Scientist: The target is a methyltransferase type 11 domain-containing protein: MSASAPRERFSDRVADYVRYRPSYPPALLDWVHGELGVAREAQVADIGAGTGISSRMFLQAGHPVLAVEPNAAMRAAAESWLRDVPGFAAVDGSAEATTLPAASVDLISAAQAFHWFDLDAVRREWARVLRPGGLALVYWNSRLLDGTPFLQDYEQLLHDYGTDYSAVAERYHDDATMQRWFGAGLRGTAQFPNVQQLDYDGLRGRLLSSSYAPLAGHPRHEAMLVALRALFDRHQVDGLIDVHYRTRAFAGTLN

The starting design is a 63-residue minibinder: MTREELERIMKLLKEDYEKLKEEYEEAEAAGDKKKPPRVKYRIQMIEELIEIFKELEKKGDFD

Predicted structure:
Amino acid sequence: MSASAPRERFSDRVADYVRYRPSYPPALLDWVHGELGVAREAQVADIGAGTGISSRMFLQAGHPVLAVEPNAAMRAAAESWLRDVPGFAAVDGSAEATTLPAASVDLISAAQAFHWFDLDAVRREWARVLRPGGLALVYWNSRLLDGTPFLQDYEQLLHDYGTDYSAVAERYHDDATMQRWFGAGLRGTAQFPNVQQLDYDGLRGRLLSSSYAPLAGHPRHEAMLVALRALFDRHQVDGLIDVHYRTRAFAGTLN
Amino acid sequence: MTREELERIMKLLKEDYEKLKEEYEEAEAAGDKKKPPRVKYRIQMIEELIEIFKELEKKGDFD
């Protein structure tokens, strides 16, 4: 395929440049459509849509998507690359106050950010927005903390340099919390392997996208990056390293 | 995407970046333990977006 082909789709090029977060494995949507029985044309609300990466996944599968995001810059970014994709619309709203009409969507999707939400408030709001029989789908990528020498060294780097890493590391909800949140409505859970292959710039971007990474100007910022380069150089093969994740997904009714 | 659209998005991203940095500093000064990690996450997402749009600008592929 020629790199000079006119009118290469902008949405494909933006996706090629996203470096700091892994995509989600195709098996996730296979599970949603198969095991959970969600129709291919089901109306999706993607809550906390951010840059629109998860929205794009559903759009490419044929779903219309309402991308709910309160941040104006992130909405503008998502619109810049997705507005010409059939079925996409951005919505100014939060997880706790979506501004969507009652009983207006078949599936609520929340990728990655659910642990930041007020659980009682989103339970009420999402139950209001879902049509009868509609499902909430909550999922995230969890980096494996060991299993390879790289993962072990990376975890140690985060303990050495992260801003209160042990106390404030992203704490995705455990299975018990998700079971309590869905209650009798829980329809299914699933886990999928997921691997992100990164060069140094990608690894650096992934680290700097963490909530616990010291920002530029912090005393440990530069030392952390020096340590990161050394860690990369020890583990890379042909300029690349693998970051292994487990994609965890929970789905159910809220009514 | 047009060049005007890119410039507008970049302006919004930079304004939001500055606002979030102020929010982070205020939360740190107040001793808040919950808000700073969430704000840092948002800052990092904005920085990645700025990088993506700079790369697109550098390649010059506008409508």

Where does it sit?

Colleague: Its first helix lies against target N71, A73 and A76. The second runs from target W116 and V168, past the L208 to L215 stretch and M74, to F10, R13 and Y17. All structures and effects here are computed predictions, judged at the interface, with nothing measured. Each variant is compared with the baseline, the best design so far.

Scientist: What do Y24N, in the first helix, and I52L, in the second, do?

Colleague: There is no predicted change. Binder position 24 has no steady contact either way. L52 gives up isoleucine's packing on target Y17 and V18 and only grazes V14, while the binder shifts. The contacts don't explain why that costs nothing. The baseline stays.

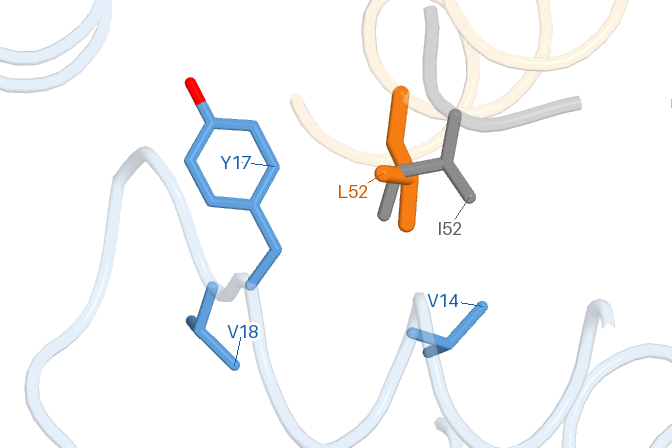
I52L near target V14, Y17 and V18, with the old side chain gray, the new one orange and target residues blue. The close-ups each come from a single predicted structure, whose polar contacts are dashed; the description keeps to bonds found in a majority of the models.

Scientist: And K33Q in the connecting loop, with Y41F and Q44R in the second helix?

Colleague: The prediction is level, so none is kept. Binder position 33 makes no steady contact, and F41 loosens against target S211. R44 trades glutamine's hydrogen bond to the target's L208 backbone for bonds to the S210 and A213 backbone, plausibly an even exchange.

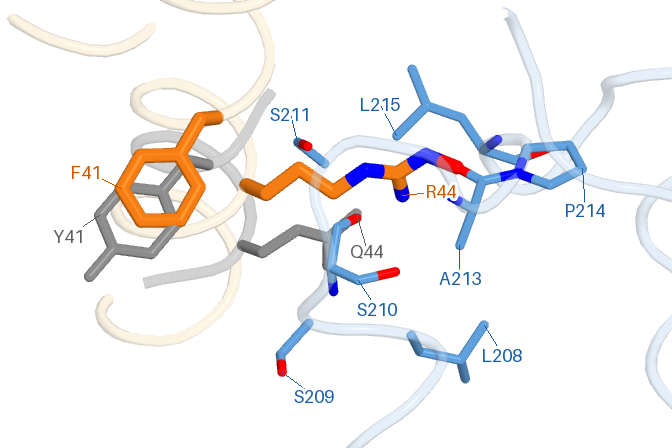
Q44R and Y41F beside the target's L208 to L215 stretch.

Scientist: What about R38Y and M45Q, both in the second helix?

Colleague: They give a predicted gain and enter the baseline. Binder Y38 loses arginine's backbone hydrogen bond to target W116 but still packs on it, and binder Y41 now joins in. Q45 rests on target M74, as methionine did. Aromatic rings gathering around the tryptophan may help, though neither mutation is isolated.

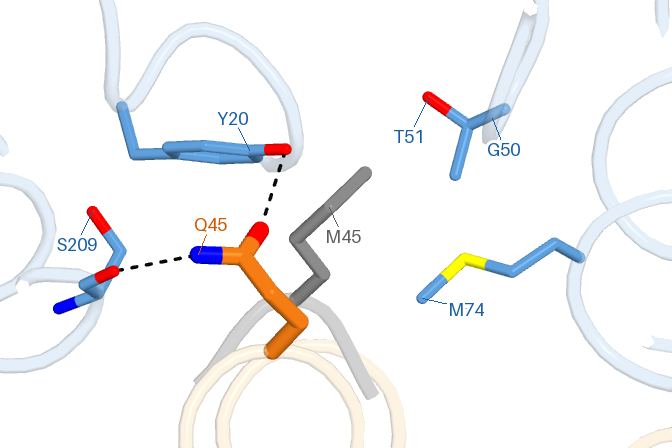
M45Q with target M74, T51 and Y20.

Scientist: How do K40R and Q44G, a turn apart, fare?

Colleague: A large predicted gain, and both carry forward. The binder's lysine hydrogen-bonded to target T163 and the S211 backbone. Arginine instead bonds to the backbone of L208 and A213, while packing on S211, A213 and L215. Glutamine 44 had occupied L208 and A213, whereas glycine merely brushes S209. My inference is that glycine makes room for arginine, whose guanidinium can reach several carbonyls at once. Binder I9 and L13 also gain contact with target A77.

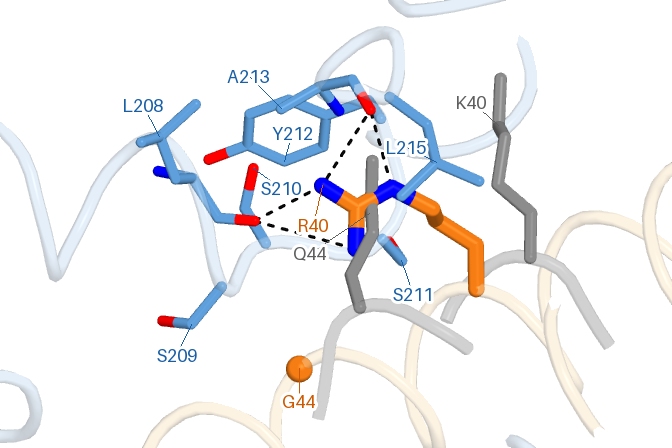
K40R and Q44G against target L208, S211, A213 and L215.

Scientist: Then R40K, G44E and E47S, along that helix?

Colleague: That is a predicted loss, and the baseline holds. Binder K40 holds only target S211, dropping the L208 and A213 bonds. E44 bonds to S211 too, while S47 barely reaches the target. Binder Y24 and I43 both leave target L215. The new bonds apparently cannot replace that wider grip.

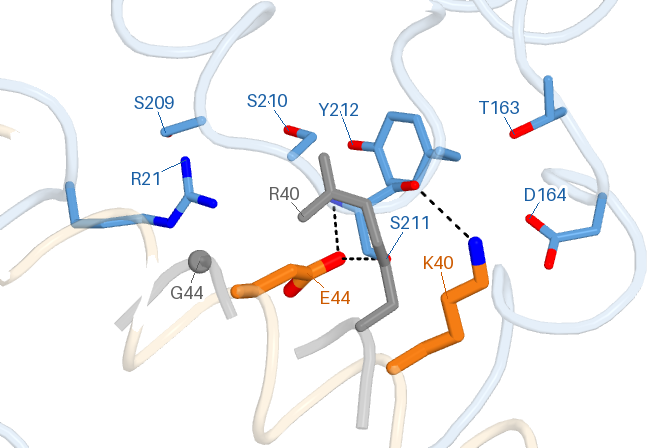
R40K and G44E near target S210 and S211.

Scientist: What happens with the neighbouring I43R and E47Q?

Colleague: The predicted loss is large, so both are dropped. Binder R43 still meets target L215, but puts a charge where isoleucine offered a hydrophobic partner. Position 47 stays marginal. The binder shifts, and its I9 and L13 lose target A77. I suspect the arginine, although the pair doesn't prove it.

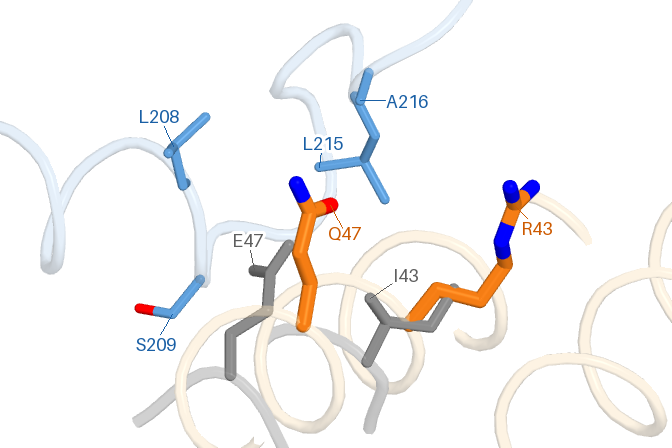
E47Q and I43R near target L215 and A216.

Scientist: How about D16L, K34M and E51Y, spread over both helices and the loop?

Colleague: No predicted difference, and none is adopted. Binder L16 swaps aspartate's hydrogen bond to target N71 for packing on N71, A73 and M74. M34 grazes target R171, and Y51 adds a bond to target R19. Binder L13 and L49 each lose a contact, which may cancel the additions.

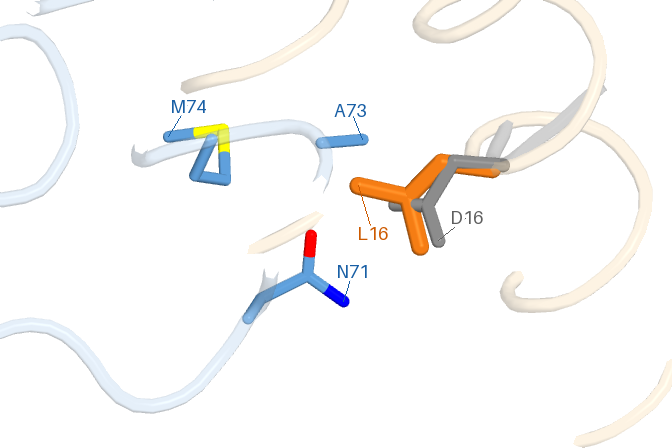
D16L with target N71, A73 and M74.

Scientist: And D16S with K21L in the first helix, plus I46V in the second?

Colleague: All three join the baseline with a predicted gain. Binder S16 keeps the bond to target N71 without a charge, and binder L12 takes over its packing on A73. Binder position 21 still only skims target L215, and V46 stays on M74. Smaller side chains may let the helices settle, but the contacts say little.

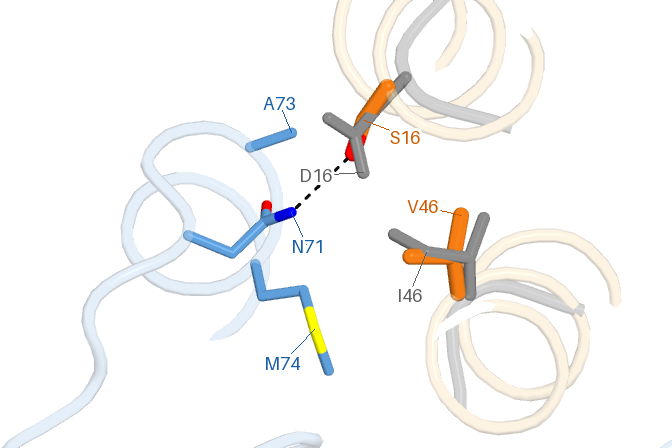
D16S and I46V facing target N71, A73 and M74.

Scientist: Toward the C-terminus, what do E48D, L56I and D61L do?

Colleague: They come out even in the prediction and aren't retained. Binder D48 exchanges packing on target Y20 for a salt bridge with target R21. I56 keeps target F10 and V14 but loses Y17. L61 replaces a salt bridge to target R13 and a bond to Y17 with packing on F10 and Y17, so this spot seems to accept either chemistry.

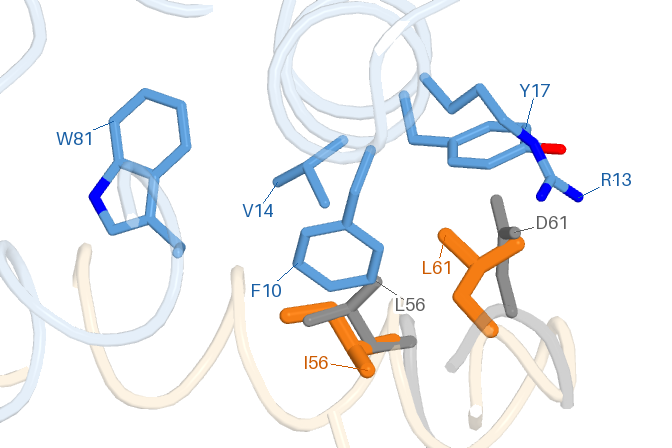
D61L and L56I near target F10, R13, V14 and Y17.

Scientist: What about larger rings in the second helix, Y38W and L49F?

Colleague: Neither a gain nor a loss is predicted, leaving the baseline alone. Binder W38 packs on target W116 as tyrosine does. F49 retains leucine's contacts with target T51, M74 and A77 and adds W81. The bulk appears to fit without paying off.

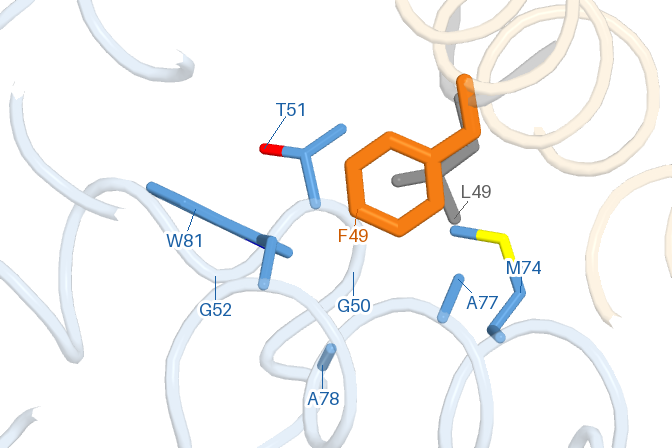
L49F among target T51, M74, A77 and W81.

Scientist: And E48K with F53M, in the same helix?

Colleague: A predicted loss rules them out. Binder K48 barely keeps target Y20, and brings positive charge near target R21. M53 leaves the ring's place on target A77 and W81 for F10, and binder I9 and L13 lose A77 as well. The phenylalanine may organize that patch, though the charge reversal could contribute.

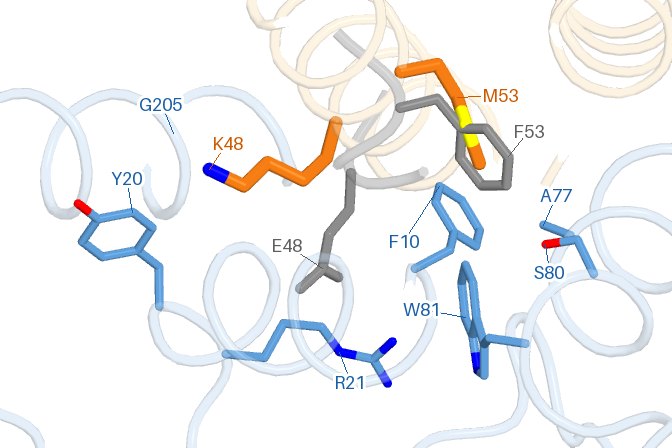
E48K and F53M with target F10, Y20, R21, A77 and W81.

Scientist: How do Y38M and I52V do?

Colleague: The predicted result is unchanged, and so is the baseline. Binder M38 still packs on target W116, so a ring seems optional there. V52 reaches target Y17 and V18 just as isoleucine does, despite being a carbon smaller.

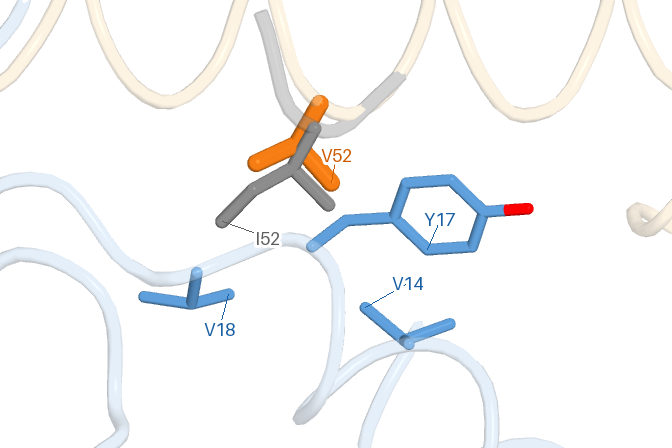
I52V beside target V14, Y17 and V18.

Scientist: What of E5V and L21A in the first helix, with Y41F?

Colleague: A predicted tie, so they are set aside. Binder V5 gives up the salt bridge to target R83, and A21 loses a faint touch on L215. F41 keeps target A113 and W116 and adds S211. Neither the bridge nor the tyrosine hydroxyl looks essential.

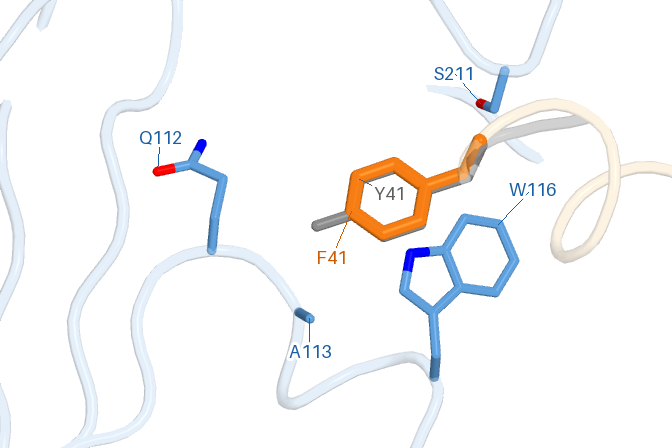
Y41F with target A113, W116 and S211.

Scientist: And P37A, I52M and L56I, along the second helix?

Colleague: These bring a predicted gain and become the baseline. Binder A37 keeps target W116 but releases V168. Flexible M52 moves from target Y17 and V18 to V14 and W81, while I56 keeps leucine's partners, F10, V14 and Y17. Binder F53 adds target S80. Methionine linking two target helices is a plausible cause, but the credit belongs to the set.

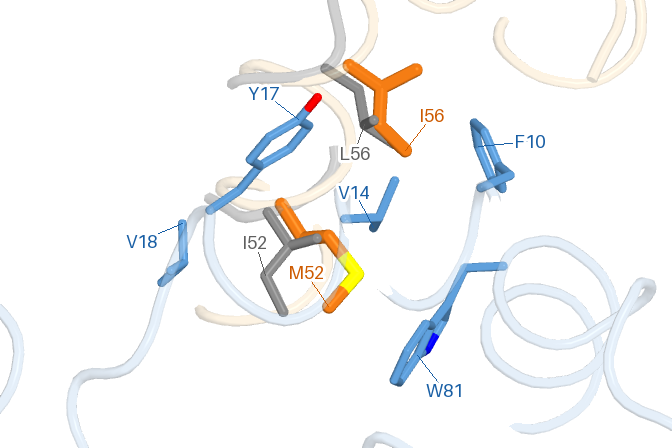
I52M and L56I among target F10, V14, Y17 and W81.

Scientist: What do Y24A and I56L do?

Colleague: The outcome is a predicted loss, so neither stays. Binder A24 cannot reach target L215 as tyrosine does, and L56 loses target V14. Binder R40 also loses its L208 bond and A213 packing. Tyrosine may now brace that region; when it was replaced earlier without cost, it had no steady contact. The leucine could share the blame.

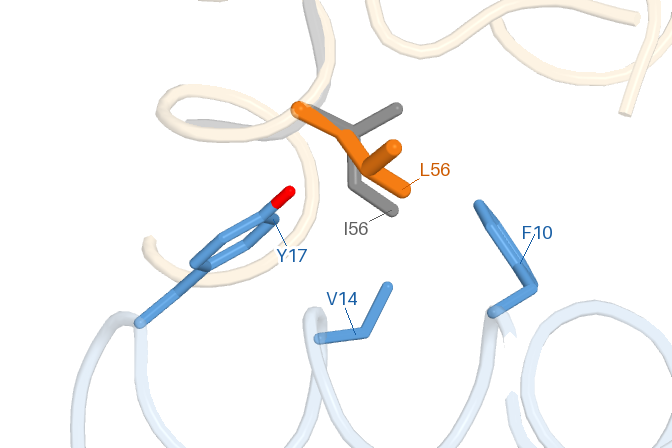
I56L near target F10, V14 and Y17.

Scientist: How about L13Q, L49Y and F53A, across both helices?

Colleague: The baseline stands, as this is a predicted loss. Binder Q13 bonds to the target's A73 backbone but leaves A77. Y49 loses target M74, and A53 loses A77, S80 and W81 altogether. Stripping hydrophobic cover from this patch probably costs more than a hydrogen bond returns.

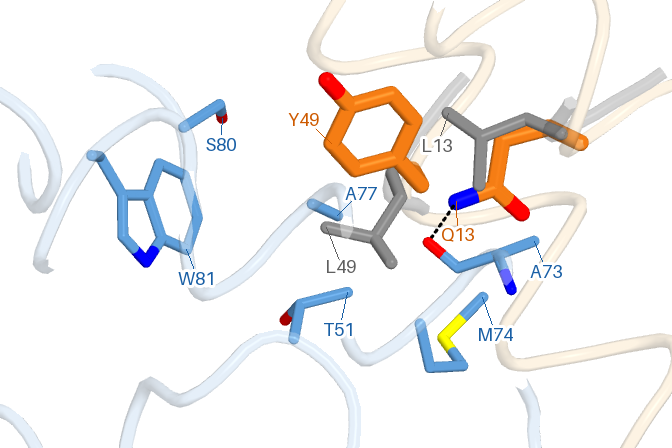
L49Y and L13Q with target T51, A73, M74 and A77.

Scientist: Which design is best overall?

Colleague: The one carrying D16S, K21L, P37A, R38Y, K40R, Q44G, M45Q, I46V, I52M and L56I, a large predicted gain over the start with a confidently modelled interface: MTREELERIMKLLKESYEKLLEEYEEAEAAGDKKKPAYVRYRIGQVEELIEMFKEIEKKGDFD

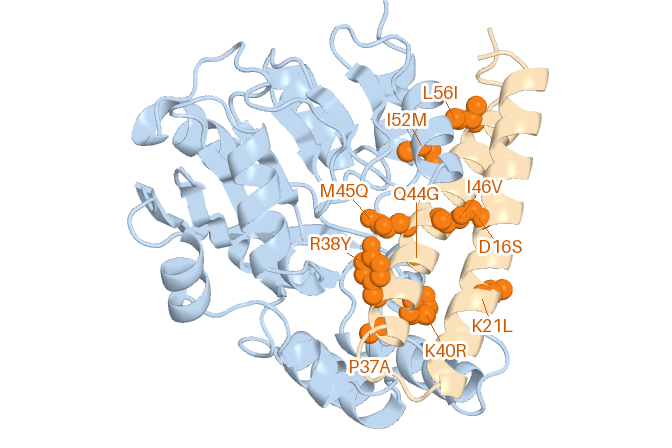
The final complex, with the target pale blue, the binder pale orange and side chains that differ from the start as orange spheres.

Scientist: So what does this target want from a binder?

Colleague: The predictions favor binder R40 bonding to the target's L208 and A213 backbone, with glycine at 44 leaving room, and hydrophobic I43 and Y24 against target L215. They favor nonpolar binder residues at 9, 13 and 49, and a ring at 53, over the target surface around A73, A77 and W81. Binder M52 and I56 suit target V14 and its neighbours. Target W116 takes an aromatic at binder 41 and various bulky residues at 38, while a small hydrogen-bonding residue at 16 suits target N71.

They disfavor variants that put charge at binder 43, reverse the charge at 48, undo the 40 and 44 pairing, or remove the rings at 53 or, once it packs, 24. Since the mutations come in groups, each single-position preference remains an inference.